# A minibinder on the edge of molybdenum cofactor guanylyltransferase

Let's begin with a methionine. It sits on a strand of our target, molybdenum cofactor guanylyltransferase from Sphingomonadales, offering both a greasy side chain and a backbone free to pair with another strand. Beside it lie an aspartate and the end of an alanine-rich helix.

Here is the target: MTRLLGAILAGGRSQRFGSDKAVALLAGQSLIDRVVAALAPQVDSMVLVGRAGDIAAIPDRPLPDLGPLGGLNAALHHARAQGYPAVMTVGCDMPVLPPDLAERLRASGCPSYVEAIPIIGLWPADLADQLDIFLASDRRRSMRGWATEVGAAVLSLAEDLPNINTPDDLSLLARTFPRD

And here is our starting binder, 68 residues long: MRRFEFNLMRRKPDGLHILYRGYIDFPDGDPSAEDVVDHARRQNPDIPADIPPEDLLVLVRPADELPR

Computed backbone of the complex, before any changes:
Amino acid sequence: MTRLLGAILAGGRSQRFGSDKAVALLAGQSLIDRVVAALAPQVDSMVLVGRAGDIAAIPDRPLPDLGPLGGLNAALHHARAQGYPAVMTVGCDMPVLPPDLAERLRASGCPSYVEAIPIIGLWPADLADQLDIFLASDRRRSMRGWATEVGAAVLSLAEDLPNINTPDDLSLLARTFPRD
Amino acid sequence: MRRFEFNLMRRKPDGLHILYRGYIDFPDGDPSAEDVVDHARRQNPDIPADIPPEDLLVLVRPADELPR
């Protein structure tokens, strides 16, 4: 069993995703909390990349505003430093994921990615230095371009993700101990 | 009795770590975070007793309401 770091990519272009944690606490669940809940059953640890937040957060690497590849680069270097052989990436706006997505990505290969939604992928941590080189090049800096560069296997989801993202199918209760 | 899936997690500077995954059967309503932590510790006594409460997170959901 290979240890897997889940990376929630939240950097790049500014997005309205940045609902304040205070607002999320009033509603009982933030969008990030929903993504954490969807990912937690499938990974061994998680980080938030590109934004500050309640869970451990790391900045994009090497610079902000390089799109999702800046987040992936940060996640790969973090995973290698922390002893995770692989990273599973998801977007911060994906509160509903197939419960077997990590398993399906592993079965497709490593690296692998969801072609329709290239931010979702599985990446060996040992690609960290290669991504440094890719980001420094004059090539187009997209997840799909990177996936092509490293020969990532394609996972085609049988489900349309809009069908997977039915809001009424998921009930989430998140609890923490109160501060004393 | 209703079955809930839970994840008990620990917030650390390097990441949000999964301490224990499991199921809890609960007779009425939703289990509290304390119910889940007590259950998880009974299932795995090796979970450290001295984790600060602000670093423990519990996610609970009904096991029969997975996405379609």

Nothing here is measured: the structures and the effects on binding are all computational predictions.

The binder's second strand pairs with target Asp44 and with that methionine, Met46, while its third runs along target Leu173 and Arg175. In each trial, a script makes one or more swaps in the best binder so far, which we'll call the incumbent.

## The binder's strands and their neighbours

Trial 1 combines Gly15→Leu, Arg21→Ala and Val60→Glu. Gly15 only grazes the target strand around Met46, Arg21 hydrogen-bonds to the backbone of target Ala40, Pro41 and Val43, and Val60 pairs with target Leu173. According to the prediction, this variant binds far worse than the incumbent. It has no reliable placement on the target. One suspect is the loss of arginine, which suits the exposed carbonyls at a helix end.

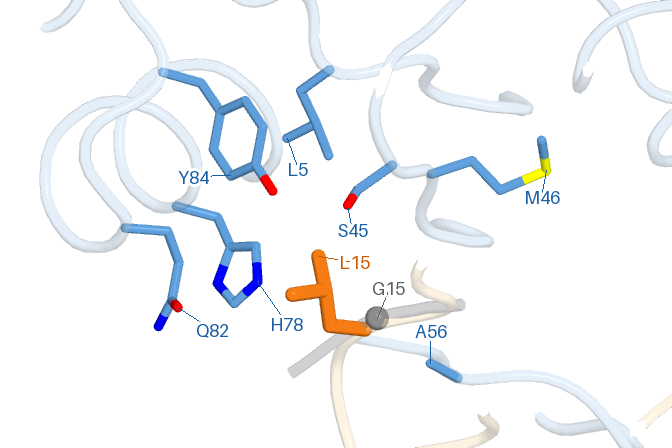
Gly15→Leu near target Ser45, Met46 and Ala56, with the old side chain gray, the new one orange and target residues blue. Here and below, any dashes link polar atoms that lie close in one sampled model; the text goes by what most predictions agree on, which may be fewer bonds.

Trial 2 brings Asn7→Glu, Asp14→Gly and Leu57→Asn. Asn7 rests on target Ala40, and Leu57 brushes target Arg175 and Thr176. Asp14, in a loop, lies against target Gln82 and hydrogen-bonds through its backbone to target His78. Assuming the binder acquires these swaps, the modelled complex is far less stable. Its geometry is uncertain, and we can't separate the causes.

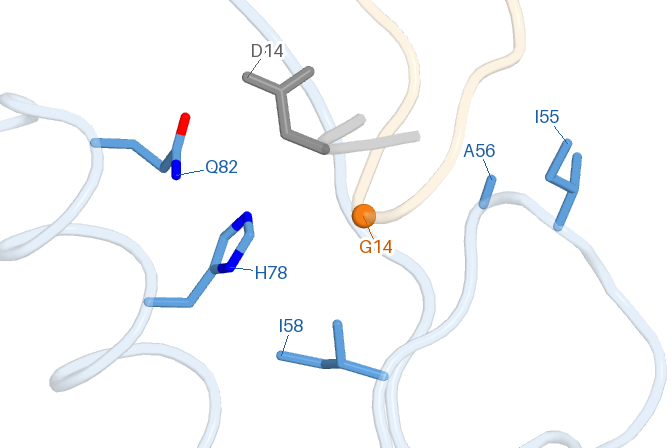
Asp14→Gly beside target His78 and Gln82.

Trial 3 tries Asn7→Ile, His17→Tyr and Ile18→Glu. Asn7 and Ile18 both touch target Ala40, Ile18 also pairs with target Asp44, and His17 leans on target Ser45. Carrying these swaps, the design is predicted to be a far weaker binder. No dependable complex emerges, though a glutamate so near target Asp44 could be repelled.

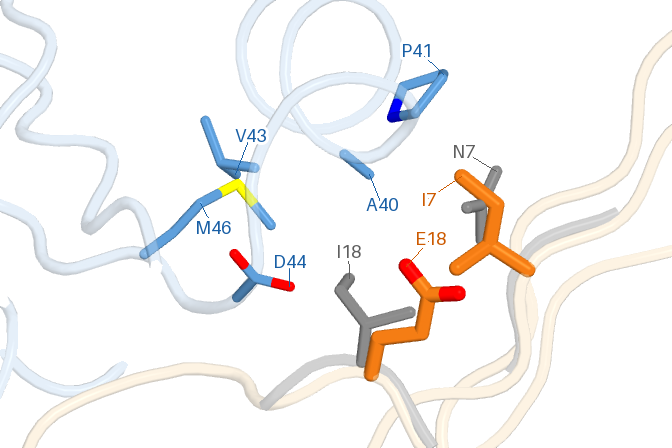
Ile18→Glu and Asn7→Ile, overlaid on the earlier pose, near target Ala40 and Asp44.

Trial 4 makes just Asp14→Val, at the loop's contact with target His78 and Gln82. Edited this way, the binder is expected to hold on about as strongly, so the incumbent stays. The binder shifts, valine settles against target Ile58 and His78, and binder His17 gains a hydrogen bond to target Ser45. New contacts may simply offset those lost.

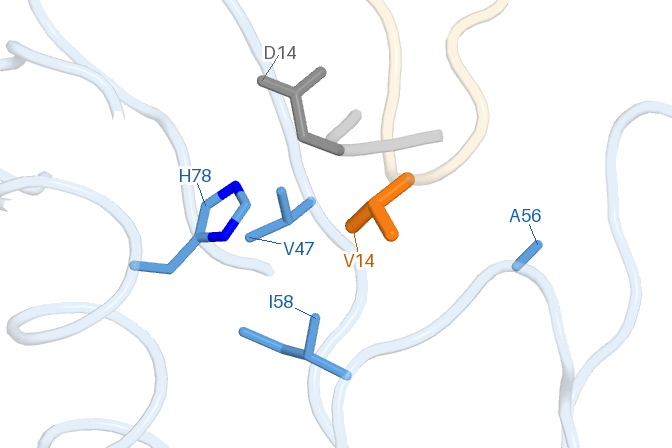
Asp14→Val near target Ile58 and His78, with the old binder overlaid on the new pose.

Trial 5 pairs Asn7→Ser, over target Ala40, with Glu34→Gln, where the binder's helix meets target Phe177. The prediction has this variant binding much like the incumbent, and it isn't kept. In a shifted pose, serine skims target Ala40 and Pro41, glutamine finds no lasting partner, and binder Leu59 leaves target Val36. Apparently the lost contacts are dispensable here.

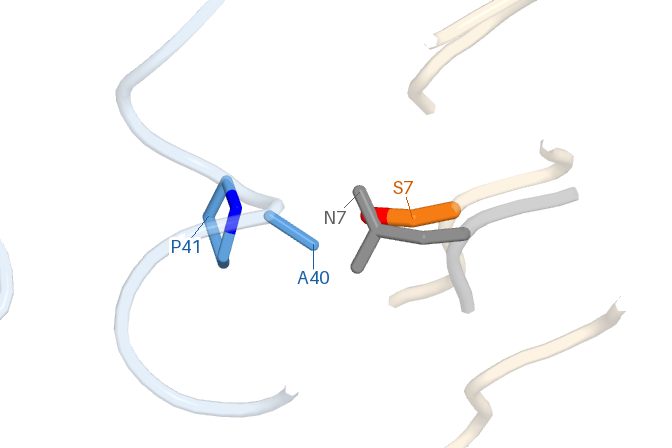
Asn7→Ser beside target Ala40 and Pro41.

Trial 6 returns to the loop against target His78 and Gln82 with Asp14→Tyr. With this swap, the computed complex is less stable. The binder can't be placed with confidence. Since valine is tolerated, the ring's bulk is a likelier problem than the missing charge.

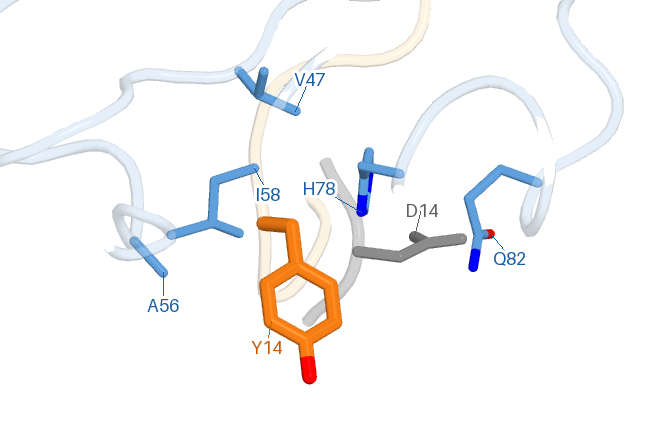
Asp14→Tyr among target Ile58, His78 and Gln82.

## Around the third strand and tail

Trial 7 is Val60→Ala, at a residue whose backbone pairs with target Leu173. Carrying alanine, the design is predicted to be a weaker binder. We get no trustworthy contacts, but valine favors strand geometry more than alanine does, so it may help hold that backbone in place.

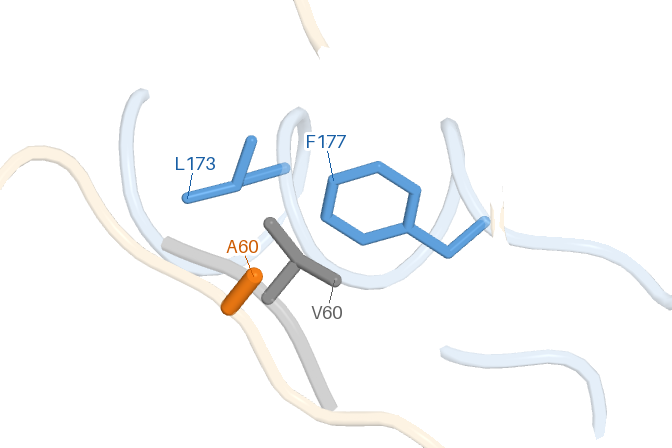
Val60→Ala near target Leu173 and Phe177.

Trial 8 combines Arg21→Gln, Glu34→Arg and Pro67→Val. Arg21 caps the target helix around Pro41, Glu34 touches target Phe177, and Pro67, in the tail, rests on target Val96. If we make these swaps, predicted binding is far weaker. No clear arrangement survives. Glutamine lacks arginine's reach and charge, but any of the swaps could be responsible.

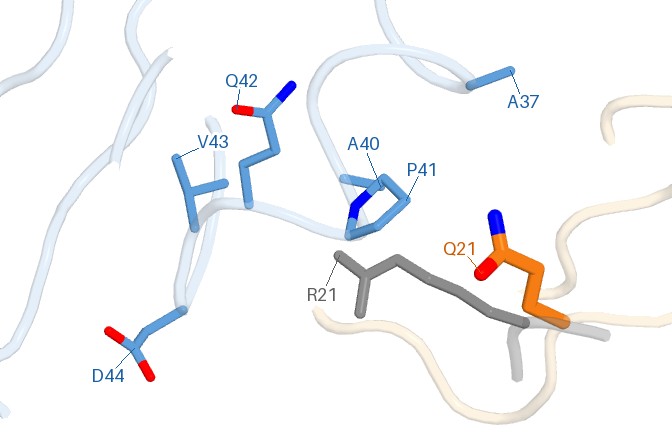
Arg21→Gln by target Ala40, Pro41, Val43 and Asp44.

Trial 9 makes Asp14→Asn, Val58→Leu and Arg68→Ile. Asp14 meets target His78 and Gln82, Val58 pairs with target Arg175, and Arg68 has no regular partner. According to the prediction, this variant binds far worse. Its placement is unresolved, and the old contacts don't explain so large a drop.

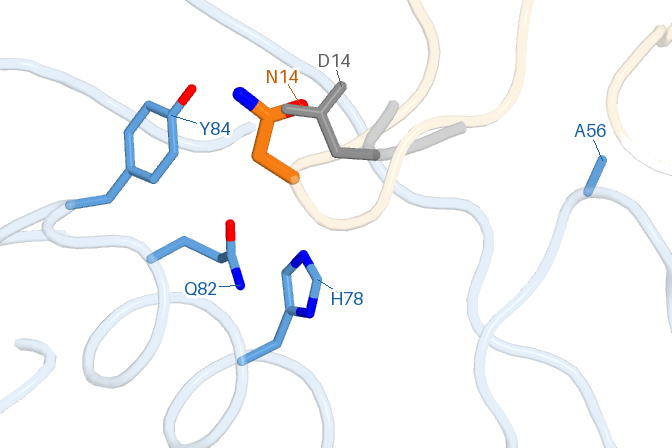
Asp14→Asn near target His78, Gln82 and Tyr84.

Trial 10 tests Val58→Arg, at the backbone pairing with target Arg175. Assuming the binder takes this swap, we expect a less stable complex. Without a reliable structure we can only infer why: the arginines may repel each other, or the strand may miss its valine.

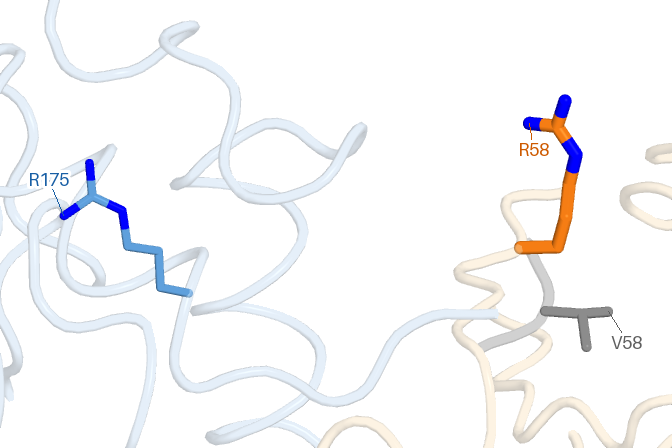
Val58→Arg opposite target Arg175.

Trial 11 is Arg68→Lys, at the binder's tip, which has no steady hold on the target. Carrying lysine, the binder is predicted to be about as good as the incumbent, which stays. The pose moves, but lysine finds no partner either, consistent with a mild change outside the interface.

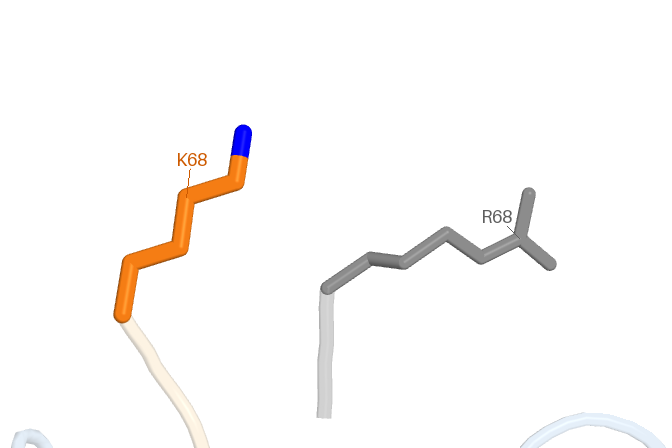
Arg68→Lys, with the old binder overlaid on the new pose and no target residue close enough to draw.

## Facing the target's Asp44 and Met46

Trial 12 joins Leu16→Phe with Arg21→Glu. Leu16 lies against target Met46 and Ile55, its backbone bonded to target Ser45 and Met46, while Arg21 caps the target helix. Edited this way, the binder is expected to bind far less strongly. No convincing pose appears. Phenylalanine may crowd the strand, and glutamate's side chain can't donate hydrogen bonds to the helix's carbonyls.

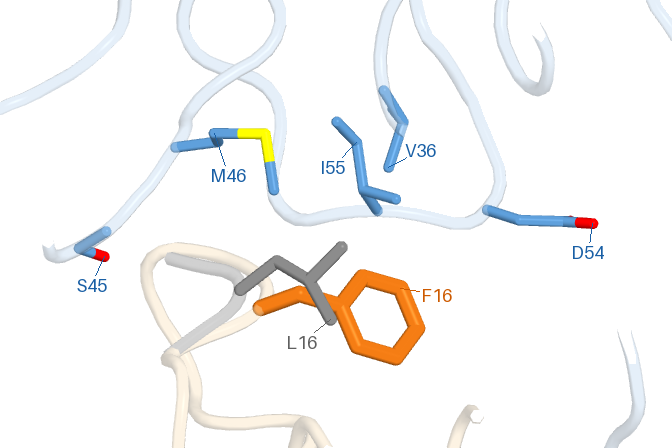
Leu16→Phe, overlaid on the earlier pose, near target Met46 and Ile55.

Trial 13 makes Leu16→Ala alone, at that same contact with target Met46 and Ile55. According to the prediction, this variant binds far better, and it becomes the incumbent. Alanine still pairs with target Met46 and touches target Ile55, though it gives up the packing on Met46 and the bond to target Ser45.

Now look at its neighbours. Binder Met9 comes to rest on target Met46, binder Arg11 forms a salt bridge with target Asp54, and binder His17 hydrogen-bonds to target Ser45. The smaller side chain probably lets the surrounding sheet seat more snugly.

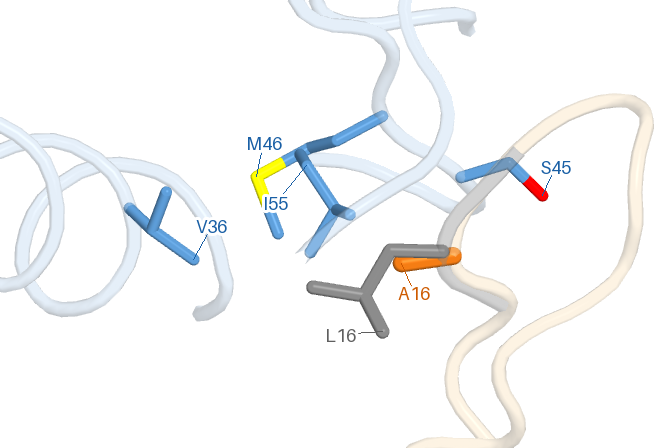
Leu16→Ala beside target Ser45, Met46 and Ile55.

Trial 14 adds Asn7→Ser, Ile18→Gln and Leu59→Thr. In the incumbent, Asn7 touches target Ala40 and Pro41, Ile18 meets target Ala40 and Asp44, and Leu59 covers target Val36, Ala37 and Ala174. With these swaps, the modelled complex is more stable, and all are carried forward.

Glutamine keeps the pairing with target Asp44 and adds hydrogen bonds to the backbone of target Ala40 and Val43. Serine retains the old contacts, and threonine stays on target Val36 and Ala37. As the pose shifts, binder Met9 reaches target Ala40, binder Ala16 bonds to target Ser45, and binder Arg61 meets target Ala38. Losses include binder Arg21's bond to target Ala40 and binder Val58's pairing with target Arg175. An amide satisfying exposed backbone is an appealing explanation, but no variant isolates it.

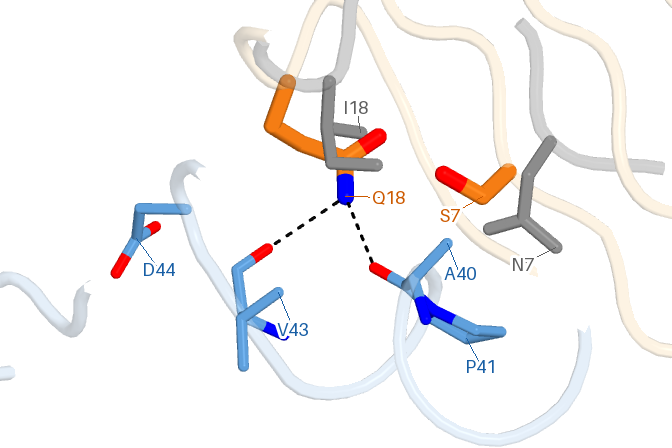
Ile18→Gln and Asn7→Ser by target Ala40, Pro41, Val43 and Asp44.

Trial 15 tries Ala16→Thr, Gln18→Ala and Arg61→Val. Ala16 pairs with target Met46, Gln18 bonds to target Ala40, Val43 and Asp44, and Arg61 touches target Ala38. Carrying these, the design is predicted to be a far weaker binder. Its position is uncertain. Alanine can't replace the amide's hydrogen bonds, and threonine may bring back crowding.

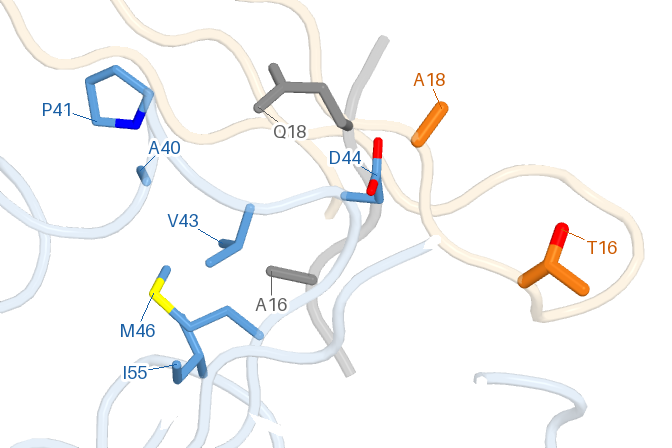
Gln18→Ala and Ala16→Thr, overlaid on the earlier pose, near target Ala40, Asp44 and Met46.

Trial 16 combines Met9→Pro, Ala16→Ser and Arg68→Pro. Met9 spans target Ala40 and Met46, Ala16 sits against target Ile55, and Arg68 remains free. If the binder is edited this way, computed binding is far weaker. There's no credible pose to inspect. I suspect the proline within the first strand, since it removes both a hydrophobic contact and a backbone hydrogen-bond donor.

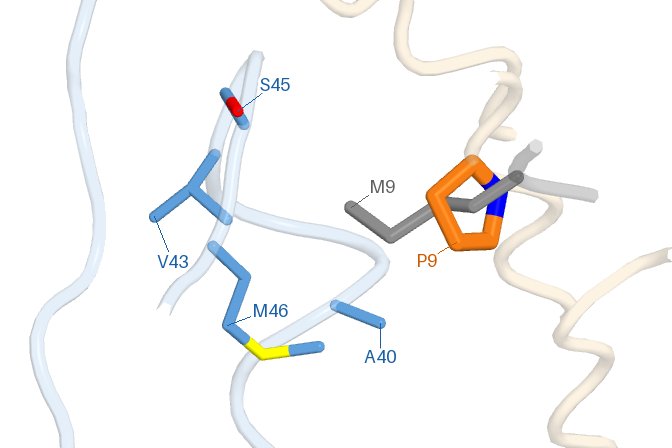
Met9→Pro, overlaid on the earlier pose, near target Ala40 and Met46.

## Around the target's Pro41

Trial 17 pairs Glu5→Gln with Phe26→His. Glu5 rests on target Pro41, while Phe26 makes no consistent target contact. The prediction has this variant binding better, so it becomes the incumbent. Glutamine stays on target Pro41 and also reaches target Pro99, hydrogen-bonding to its backbone. Binder Thr59 picks up target Ala40, and binder Pro67 target Thr176. A neutral amide plausibly suits these prolines better than a charge does. Binder His26 stays off the interface, though it could contribute through the fold.

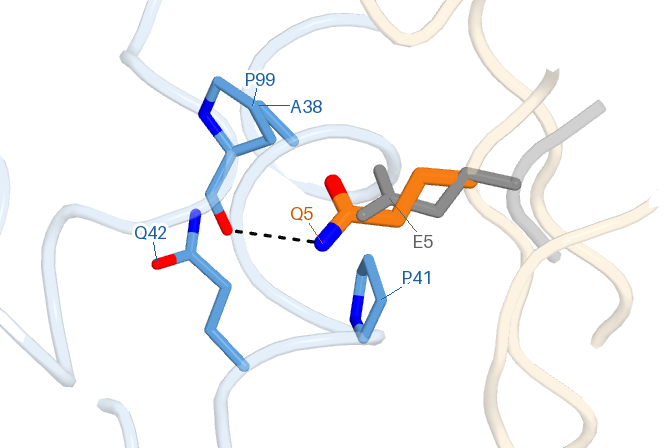
Glu5→Gln near target Pro41 and Pro99.

Trial 18 makes Gln18→Lys, Leu57→Arg and Leu66→Ile. Gln18 bonds to target Ala40, Val43 and Asp44, Leu57 skims the patch around target Asp54 and Ile55, and Leu66 touches target Val96. Assuming these swaps, the complex is predicted to be about as stable as before, and the incumbent stays.

Lysine forms a salt bridge with target Asp44, arginine does so with target Asp33 and Asp54, and isoleucine meets target Pro99. But the old amide's hydrogen bonds go, and in the shifted pose binder Gln5 lets go of target Pro99. Gains and losses seem to cancel.

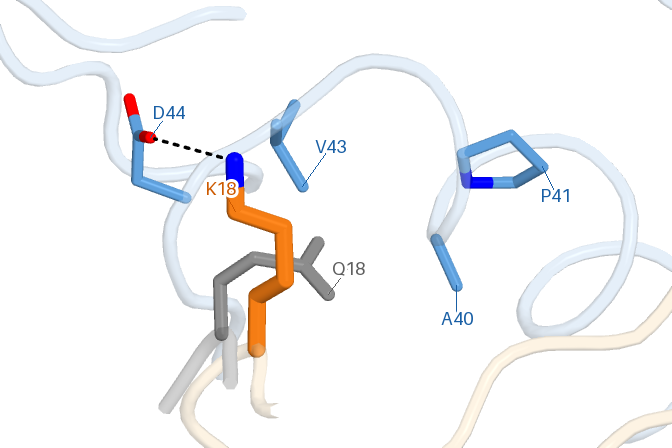
Gln18→Lys beside target Ala40, Val43 and Asp44.

## The whole interface

Our best design, then, comes from trial 17, and it is predicted to bind far better than the start. It carries Glu5→Gln, Asn7→Ser, Leu16→Ala, Ile18→Gln, Phe26→His and Leu59→Thr.

Here is its sequence: MRRFQFSLMRRKPDGAHQLYRGYIDHPDGDPSAEDVVDHARRQNPDIPADIPPEDLLVTVRPADELPR

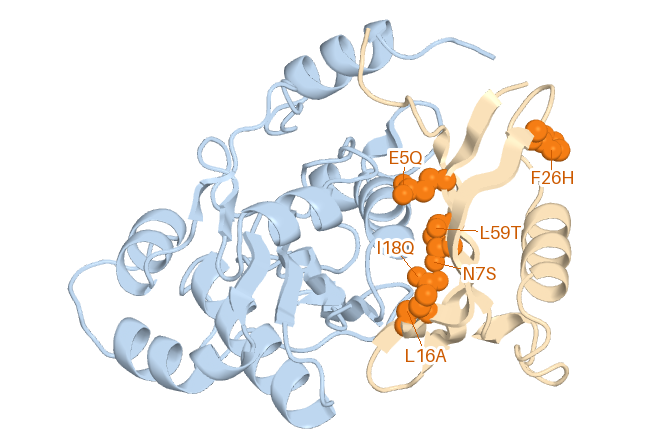
The final complex, with the target pale blue, the binder pale orange and side chains that differ from the start as orange spheres.

So what does this target want? The predictions favor a binder strand paired with target Asp44 and Met46, with a small alanine at binder position 16, the one gain we can assign to a single swap. Around it, binder Met9 supplies hydrophobic packing, binder Arg11 answers target Asp54, and binder His17 bonds to target Ser45 and Tyr84.

They also favor hydrogen-bond donors facing exposed target backbone: glutamine at binder positions 5 and 18, and arginine at 21. Compact binder Ser7 and Thr59 lie against the target's alanine-rich helix. These preferences come from combined swaps, so hold them more loosely.

As for what to avoid, the predictions disfavor tyrosine at binder position 14, arginine at 58 and alanine at 60. Less directly, they warn against losing binder Arg21 or putting proline in the first strand, and extra salt bridges need not help when they cost hydrogen bonds to the target's backbone.